The target is the ribosomal silencing factor RsfS from Alloprevotella tannerae.

Target sequence: MNSTPEIVNTIVQGMQEKKAFDVTIVDLRKIDTAPAEYFVLCNAGSPQQVEAVAGSVSDETRKALNERPAAAAGLDNAQWVAMDYGTVMVHIFLPEMREFYALESLWEDAEIKEIPNQD

Starting antibody Fv, numbered sequentially along each chain: VH: QVQLVQSGAEVKKPGSSVKVSCKASGYTFLYYEISWVRQAPGQGLEYLGIIIIIFDETNYNEKFKGRVTITADKSTSTAYMELSSLRSEDTAVYYCARDPPPMLHYLDGFDVWGQGTMVTVSS VL: DVVMTQSPLSLPVTLGQPASISCRSSQSIKPSTLYNSLYWFQQRPGQSPRRLIYKISNRDSGVPDRFSGSGSGTDFTLKISRVEAEDVGVYYCMQGTEGPPTFGQGTKLEIK

Folding the sequences together gives this model.
């Protein structure tokens, strides 16, 4: 069985492989009403890159952990994709969608970890 | 507080159209979709359609083939449902209700309903 | 479209006695963190529908604990452990998971 931290770390690796930026881990474990233990958020610069990041996350979690998302939404137009890993929700945004929805602010008591952008 | 407030009752003749408004307040309008449901007197609930406001996309119940049009005005946080070519069997209370988009479906849907708009179609 | 079939359609109940309403779907409905699976609504006379239960078994805020939802697959049940006068109305199940939302026909609960 894969631990939630392993799933989170592998998701981040998949995001970084396709140059996602502003990667952010939202720790919801102290929030009783939250739908998951973590959100992992990132931005991509185009719908094509959003799709590539989603594919990379899916590929990396399958290869490294034999994990598949239980569900996904938003792949058709790729302006904002959500992928459900049970205890972890992945959100991949165009920057304007990220800014508008501001999911990290929906639960004000959540702990936020920003992952530095790579070269 | 989150609320949906609908326009007032209407009396219409067969063959005409009606446009019902649904004004949202107390939440971020573009976060949610607006669905429309009707209820004929003494009858059950019937789904009409939905607008996915952020994408300006609609999906309609096939039963209403070309008679229903759902729109939204983002600047006034108001959704509209227009039903054309009215018949006596369109006499019903029309409700709007909110539902989150697919990417946020872990938020619960149909949690807030408008008060209903009675539309009476009579000759 | 998923067809939702309720039974009974009319439910006369003596005050203080239990009531049970069945809802059957034409396709299997499974819980999902991305999708709500099955809802129950109460509509009191002259009022808008009110959500009672979401995700099969979760009570909304302010719903008395005498209401409970259960079920899986194609078979779902709303139970009222002790019916009170304020419970009079029509109860609807609804699926919101597959295709357009669809409602059961409604069950009219009346006091004998």
């Amino acid at each position: 069985m894969n631990s939630t931290p392993e799933i989170v770390n592998t998701i981040v690796q998949g995001m970084q492989e396709k140059k996602a930026f502003d990667v952010t881990i939202v720790d919801l474990r102290k929030i009783d009403t939250a739908p998951a233990e973590y959100f992992v958020l990132c931005n991509a610069g185009s719908p094509q890159q959003v799709e590539a990041v989603a594919g990379s996350v899916s590929d990396e979690t399958r290869k490294a952990l034999n994990e598949r998302p239980a569900a996904a939404a938003g792949l058709d137009n790729a302006q904002w994709v959500a992928m459900d890993y049970g205890t972890v929700m992945v959100h991949i945004f165009l920057p304007e969608m990220r800014e508008f929805y501001a999911l990290e602010s929906l639960w004000e008591d959540a702990e936020i970890k920003e992952i530095p952008n790579q070269d | 507080q989150v609320q949906l407030v609908q326009s007032g009752a209407e009396v219409k003749k067969p063959g005409s159209s009606v446009k019902v408004s649904c004004k949202a307040s107390g939440y971020t309008f573009l976060y949610y979709e607006i669905s429309w449901v009707r209820q004929a007197p003494g009858q059950g609930l019937e789904y009409l359609g939905i607008i996915i406001i952020i994408f300006d996309e609609t999906n309609y119940n096939e039963k209403f083939k070309g008679r229903v049009t759902i729109t939204a005005d983002k600047s006034t946080s108001t959704a509209y449902m227009e039903l054309s070519s009215l018949r006596s069997e369109d006499t019903a209370v029309y409700y709007c209700a909110r539902d989150p988009p697919p990417m946020l479906h872990y938020l619960d849907g149909f949690d807030v309903w408008g008060q209903g708009t009675m539309v009476t179609v009579s000759s | 479209d998923v067809v939702m079939t309720q039974s009974p359609l009319s439910l006369p109940v003596t005050l203080g006695q239990p009531a049970s309403i069945s809802c059957r779907s034409s396709q299997s409905i499974k819980p999902s963190t991305l999708y709500n699976s099955l809802y129950w609504f109460q509509q009191r006379p002259g009022q808008s529908p009110r959500r009672l239960i979401y995700k099969i078994s979760n009570r909304d805020s302010g719903v008395p604990d005498r209401f409970s939802g259960s079920g899986s697959g194609t078979d779902f049940t709303l139970k009222i452990s002790r019916v009170e006068a304020e419970d009079v109305g029509v109860y609807y199940c609804m699926q919101g998971t597959e295709g357009p939302p669809t409602f059961g026909q409604g069950t009219k609960l009346e006091i004998k």

All structures and binding outcomes here are a model's predictions, and none has been measured.

## Variant 1: heavy-chain Y106G

With Y106G in CDR-H3, the antibody is less likely to bind than the starting design, by the model. Heavy-chain Tyr106 lies against target Pro35, Phe39 and His91 and hydrogen bonds to the histidine. Glycine has no side chain to do either job, which probably explains why the model cannot place this variant reliably.

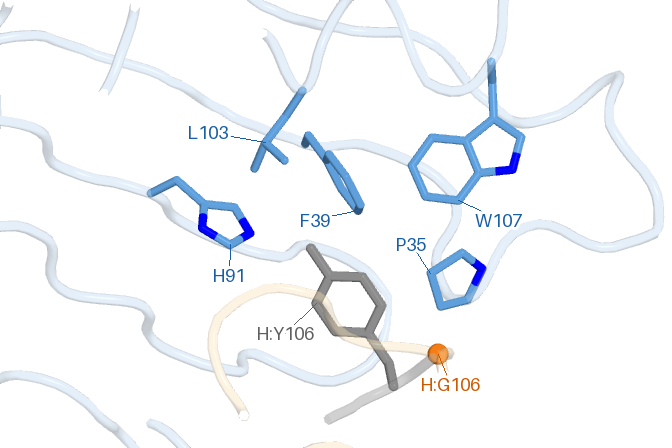
Heavy-chain Y106G overlaid on the earlier pose, with the old side chain gray, the new residue orange and target residues, including Pro35, Phe39 and His91, blue. Throughout, dashed lines are the polar contacts of just the one model drawn; the text follows the consensus of the predictions, so the two can differ.

## Variant 2: heavy-chain T28M

T28M, in CDR-H1, also lowers the predicted chance of binding. Heavy-chain Thr28 only grazes target Phe100, yet with methionine the model finds no convincing arrangement of the complex. So marginal a contact does not explain the result.

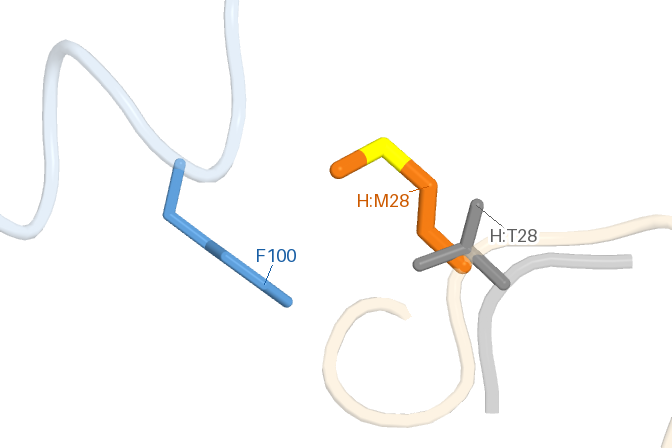
Heavy-chain T28M beside target Phe100.

## Variant 3: heavy-chain Y106D

The model rates Y106D less likely to bind than the start. Aspartate can form hydrogen bonds, but it is short and charged where the tyrosine ring covers target Pro35, Phe39 and His91. No reliable pose emerges, plausibly because a carboxylate suits this largely nonpolar patch poorly.

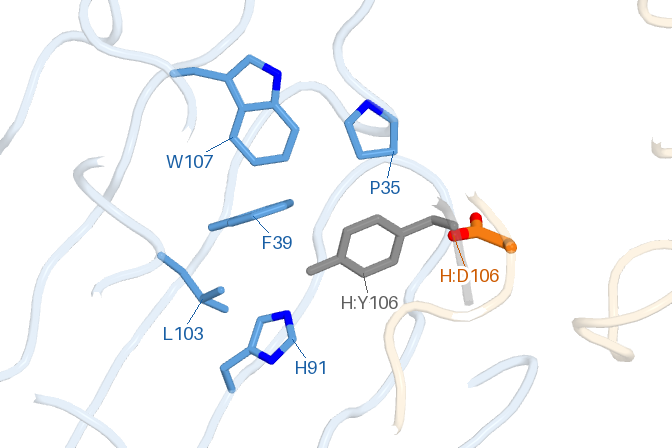
Heavy-chain Y106D overlaid on the earlier pose, near target Pro35, Phe39 and His91.

## Variant 4: heavy-chain M103Y and Y106W, light-chain Y35M

Combining M103Y and Y106W in CDR-H3 with Y35M in CDR-L1 makes binding less likely in the model. In the starting design, heavy-chain Met103 rests on target Ala73, Trp80 and Ala82, heavy-chain Tyr106 fills the patch by target His91, and light-chain Tyr35 meets target Ala71. The bulkier CDR-H3 residues may crowd the surface, but the variant's placement is uncertain and no single edit can be blamed.

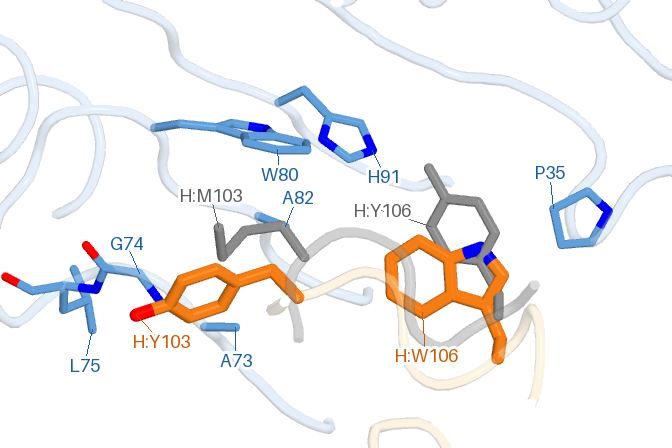
Heavy-chain M103Y and Y106W overlaid on the earlier pose, near target Pro35, Ala73, Trp80, Ala82 and His91.

## Variant 5: heavy-chain L104D

L104D in CDR-H3 is predicted to be less likely to bind, so the start remains the best design so far. Heavy-chain Leu104 sits among target Trp80, Tyr101 and Leu103, while the aspartate variant has no dependable pose. The likely problem is the cost of stripping water from a charge to bury it among hydrophobic side chains.

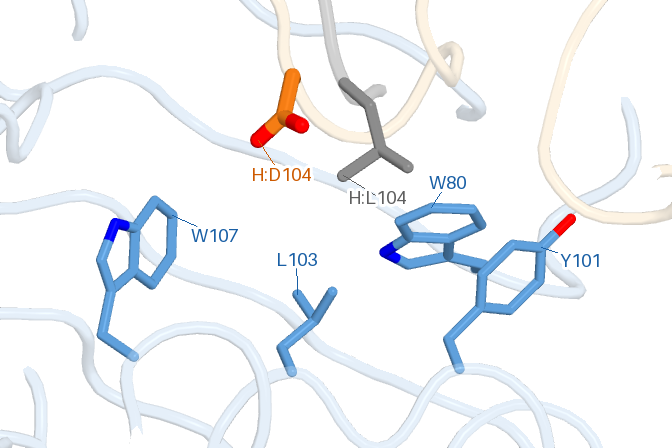
Heavy-chain L104D overlaid on the earlier pose, among target Trp80, Tyr101 and Leu103.

## Variant 6: heavy-chain Y31K

Y31K in CDR-H1 is more likely to bind, by the model, and becomes the best design so far. Lysine keeps the tyrosine's packing against target Phe100 and Tyr101, presumably through its methylene groups, but drops the hydrogen bond to the Tyr101 backbone. Target Tyr101 also gains contact with heavy-chain Ile54, while losing heavy-chain Leu104 and its hydrogen bond with the backbone of heavy-chain Leu30. This exchange offers no clear reason for the improvement.

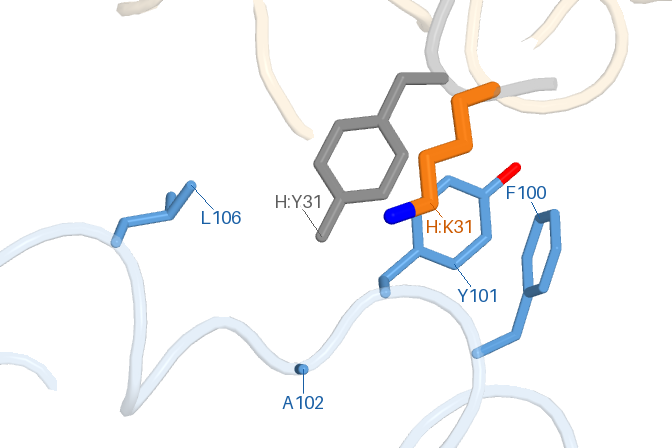
Heavy-chain Y31K next to target Phe100 and Tyr101.

## Variant 7: heavy-chain F55W

Adding F55W in CDR-H2 raises the modelled likelihood of binding, and the edit is carried forward. Phenylalanine touches target Gln79 and Met97, whereas tryptophan lies against Gln79 and Trp80 and hydrogen bonds to Gln79, as its indole NH allows.

Elsewhere, heavy-chain Pro101 moves from target Trp80 to Tyr101, which heavy-chain Ile54 leaves. Heavy-chain Met103 and Leu107 pick up target Gly74 and Trp107, respectively. The benefit could come from the new bond or from this wider resettling.

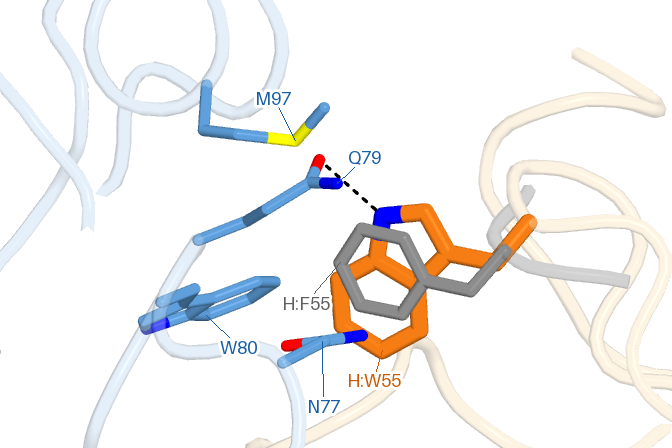
Heavy-chain F55W with target Asn77, Gln79, Trp80 and Met97.

## Variant 8: light-chain S32T

The model finds S32T in CDR-L1 more likely to bind, so it joins Y31K and F55W in the best design so far. Threonine preserves serine's hydrogen bond to target Asp84 and adds packing against target Ala70 and Ala71. Its extra methyl group seems well matched to those small nonpolar residues. Heavy-chain Trp55 also gains contact with target Met97.

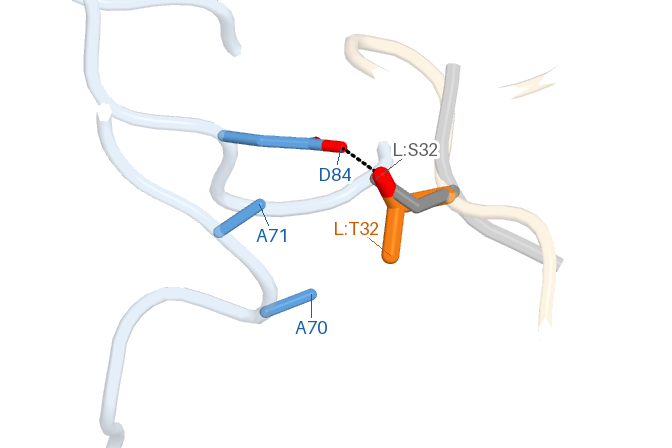
Light-chain S32T beside target Ala70, Ala71 and Asp84.

## Variant 9: heavy-chain P102W

P102W in CDR-H3 leaves the antibody far less likely to bind, according to the model. Heavy-chain Pro102 leans on target Tyr101, and with tryptophan the complex cannot be placed with confidence. Losing proline's backbone restraint may distort the loop, or the indole may simply be too large.

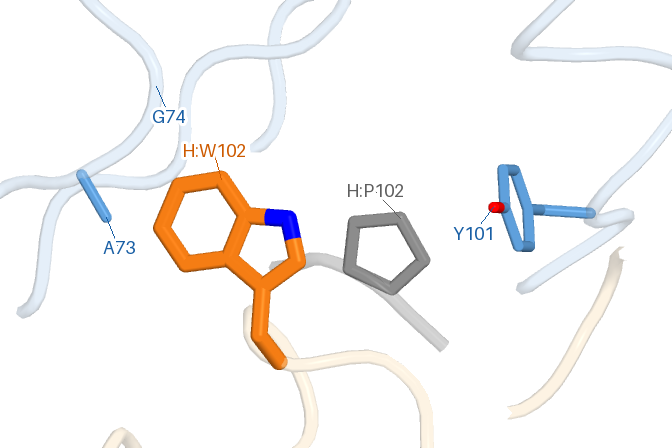
Heavy-chain P102W near target Ala73, Gly74 and Tyr101.

## Variant 10: heavy-chain I54Y

Binding is predicted to be less likely with I54Y in CDR-H2, and the edit is not kept. Tyrosine contacts target Met97 and Phe100, just as isoleucine does. Around it, heavy-chain Pro101 shifts from target Tyr101 to Trp80, heavy-chain Leu104 reaches target Tyr101, and heavy-chain Met103 replaces light-chain Leu34 on target Ala82. The ring may force a less favorable fit, though the contacts show no obvious defect.

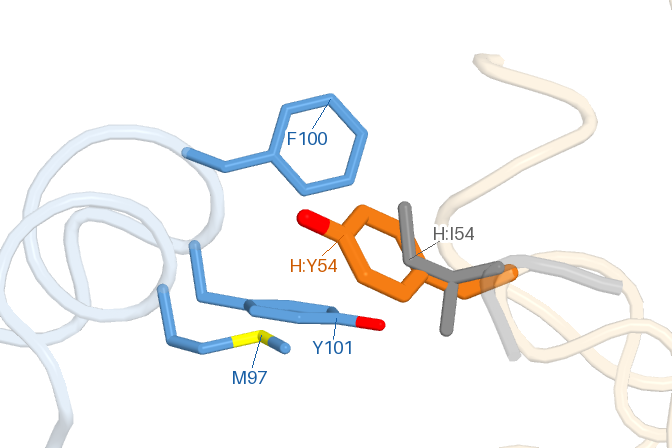
Heavy-chain I54Y with target Met97, Phe100 and Tyr101.

## Variant 11: heavy-chain E33S, W55F and L104I

Together, E33S in CDR-H1, W55F in CDR-H2 and L104I in CDR-H3 make the antibody far more likely to bind, by the model. All three enter the best design so far.

Neither glutamate nor serine at heavy-chain position 33 touches the target consistently. Restoring phenylalanine at 55 keeps the packing on target Gln79, Trp80 and Met97, but gives up the Asn77 contact and the Gln79 hydrogen bond. Isoleucine at 104 holds target Trp80 and Leu103 and adds Tyr101. Meanwhile, heavy-chain Thr28 settles on target Phe100, the backbone of heavy-chain Leu30 regains its bond to target Tyr101, and heavy-chain Pro101 trades that tyrosine for target Trp80.

Isoleucine's branching may fit the hydrophobic cluster better, and removing the glutamate may help indirectly, but the edits' contributions cannot be separated.

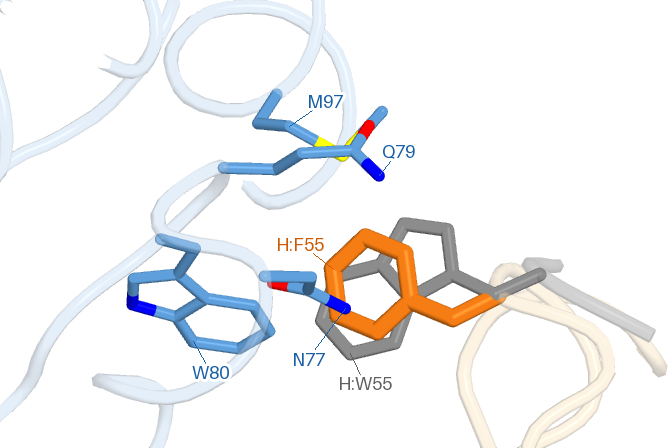
Heavy-chain W55F with target Asn77, Gln79, Trp80 and Met97.

## Variant 12: heavy-chain I54V

I54V is about as likely to bind as the best design so far, by the model, and isoleucine stays. Valine, shorter by a carbon, still touches target Met97 but no longer reaches Phe100. That contact appears dispensable, perhaps because CDR-H1 also covers Phe100.

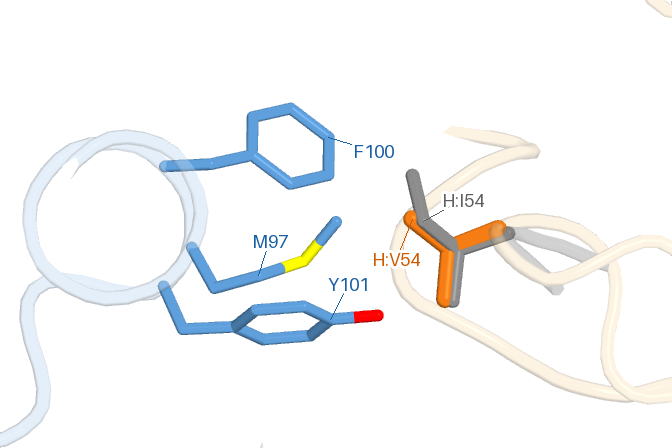
Heavy-chain I54V near target Met97, Phe100 and Tyr101.

## Variant 13: light-chain T33F

With T33F in CDR-L1, the predicted chance of binding falls sharply. Light-chain Thr33 nestles against target Pro35, Gly86 and Met89, bonding through its own backbone to Asp84 and through its hydroxyl to the Gly86 backbone. Phenylalanine keeps the packing and the backbone bond and also presses on Asp84, but loses the bond to Gly86. The site seems to need a small polar group more than extra hydrophobic surface.

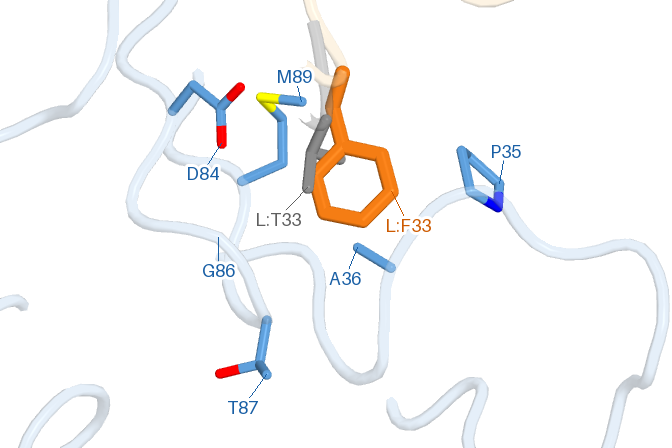
Light-chain T33F among target Pro35, Asp84, Gly86 and Met89.

## Variant 14: heavy-chain K31I

The model judges K31I in CDR-H1 far less likely to bind. In the best design so far, heavy-chain Lys31 runs along target Phe100 and Tyr101 and now hydrogen bonds to the Phe100 backbone. The isoleucine variant has no trustworthy pose. Both lysine and the original tyrosine offer reach and a hydrogen bond donor at the tip, so isoleucine may be too short and too nonpolar.

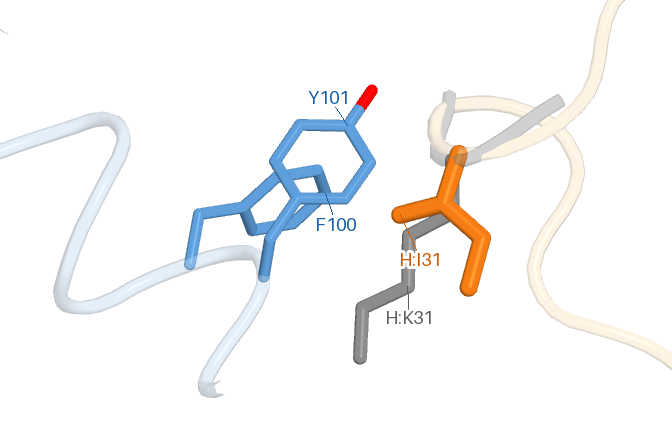
Heavy-chain K31I overlaid on the earlier pose, beside target Phe100 and Tyr101.

## Variant 15: heavy-chain Y106L

Y106L in CDR-H3 makes binding much less likely in the model. Heavy-chain Tyr106 by now covers target Pro35, Phe39, Met89 and His91, still bonding to the histidine, whereas leucine touches only target Trp107. The losses spread: heavy-chain Met103 leaves target Gly74, and light-chain Thr32 loses both target Ala70 and its bond to Asp84. Hydrophobicity alone apparently cannot replace the ring and its hydroxyl.

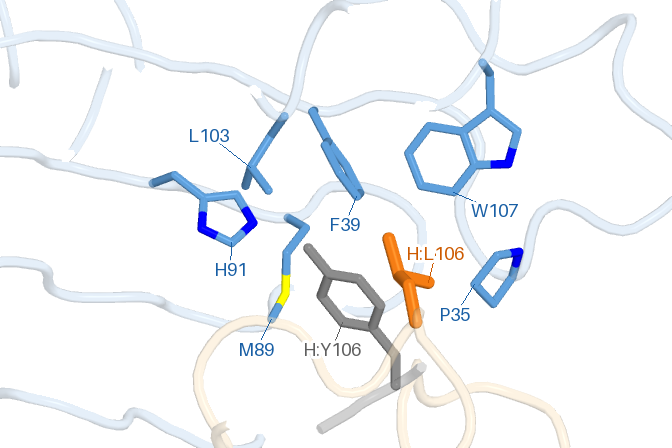
Heavy-chain Y106L with target Pro35, Phe39, Met89, His91 and Trp107.

## Variant 16: heavy-chain P101L

An antibody carrying P101L in CDR-H3 is predicted to be far less likely to bind. Proline rests on target Trp80, while leucine lies against target Tyr101 instead. Heavy-chain Ile104 loses that tyrosine, and light-chain Thr33 loses its packing on target Gly86. Leucine may displace Ile104 while also loosening a loop that proline holds in shape.

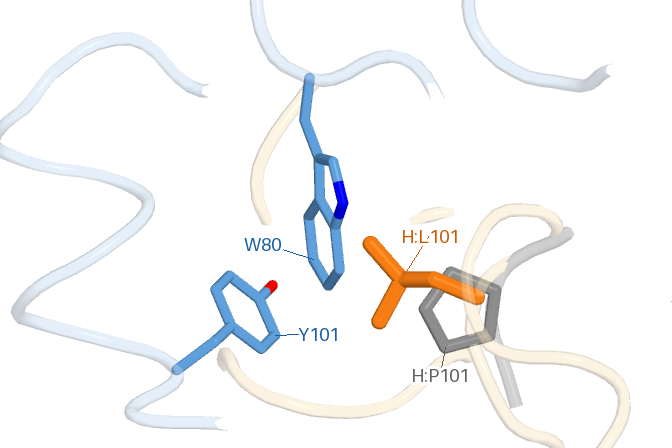
Heavy-chain P101L near target Trp80 and Tyr101.

## Variant 17: light-chain Y35I

By the model, Y35I in CDR-L1 is much less likely to bind than the best design so far. Light-chain Tyr35 sits on target Ala71, but isoleucine only brushes Ala71 and Asp84. Packing also disappears between heavy-chain Ile104 and target Tyr101, and between light-chain Thr33 and target Gly86. The flat ring may help seat the antibody more than its modest contact suggests.

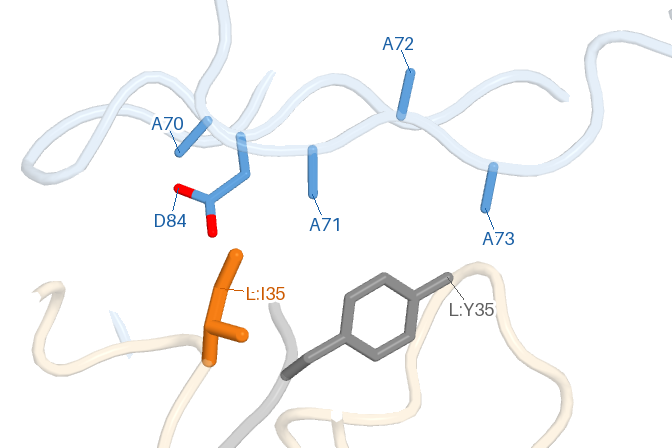
Light-chain Y35I beside target Ala71 and Asp84.

## The best design and what RsfS wants

Variant 11 is the best overall, and the model rates it far more likely to bind than the start. It carries heavy-chain Y31K, E33S and L104I and light-chain S32T, with heavy-chain position 55 back at phenylalanine. Its interface is predicted with confidence.

Final sequence: VH: QVQLVQSGAEVKKPGSSVKVSCKASGYTFLKYSISWVRQAPGQGLEYLGIIIIIFDETNYNEKFKGRVTITADKSTSTAYMELSSLRSEDTAVYYCARDPPPMIHYLDGFDVWGQGTMVTVSS VL: DVVMTQSPLSLPVTLGQPASISCRSSQSIKPTTLYNSLYWFQQRPGQSPRRLIYKISNRDSGVPDRFSGSGSGTDFTLKISRVEAEDVGVYYCMQGTEGPPTFGQGTKLEIK

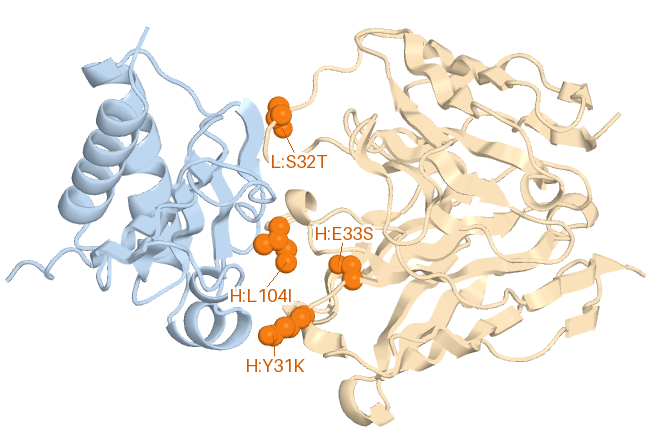
The final complex, with RsfS pale blue, the antibody pale orange and the side chains that differ from the start as orange spheres.

The predictions favor a hydrophobic CDR-H3 against the target's strands. Heavy-chain Tyr106 supplies a ring for target Pro35, Phe39 and Met89 and a hydroxyl for His91. Heavy-chain Met103 and Ile104 provide nonpolar side chains around target Trp80, with heavy-chain Pro101 and Pro102 probably shaping the loop.

Along the helical stretch at target Met97, Phe100 and Tyr101, the model prefers a long, polar-tipped lysine at heavy-chain 31, supported by heavy-chain Thr28 and Leu30. Isoleucine or valine suits heavy-chain 54, and an aromatic ring at heavy-chain 55 bridges to target Gln79 and Trp80. In the light chain, threonines at 32 and 33 combine close packing with hydrogen bonds to target Asp84 and Gly86, while light-chain Leu34 and Tyr35 cover the surface around target Ala71.

The predictions argue against aspartate at heavy-chain 104, against glycine, aspartate or leucine at 106, and against larger residues in place of those two prolines. They also disfavor added bulk at heavy-chain 28 and 54 or light-chain 33, and isoleucine at heavy-chain 31 or light-chain 35.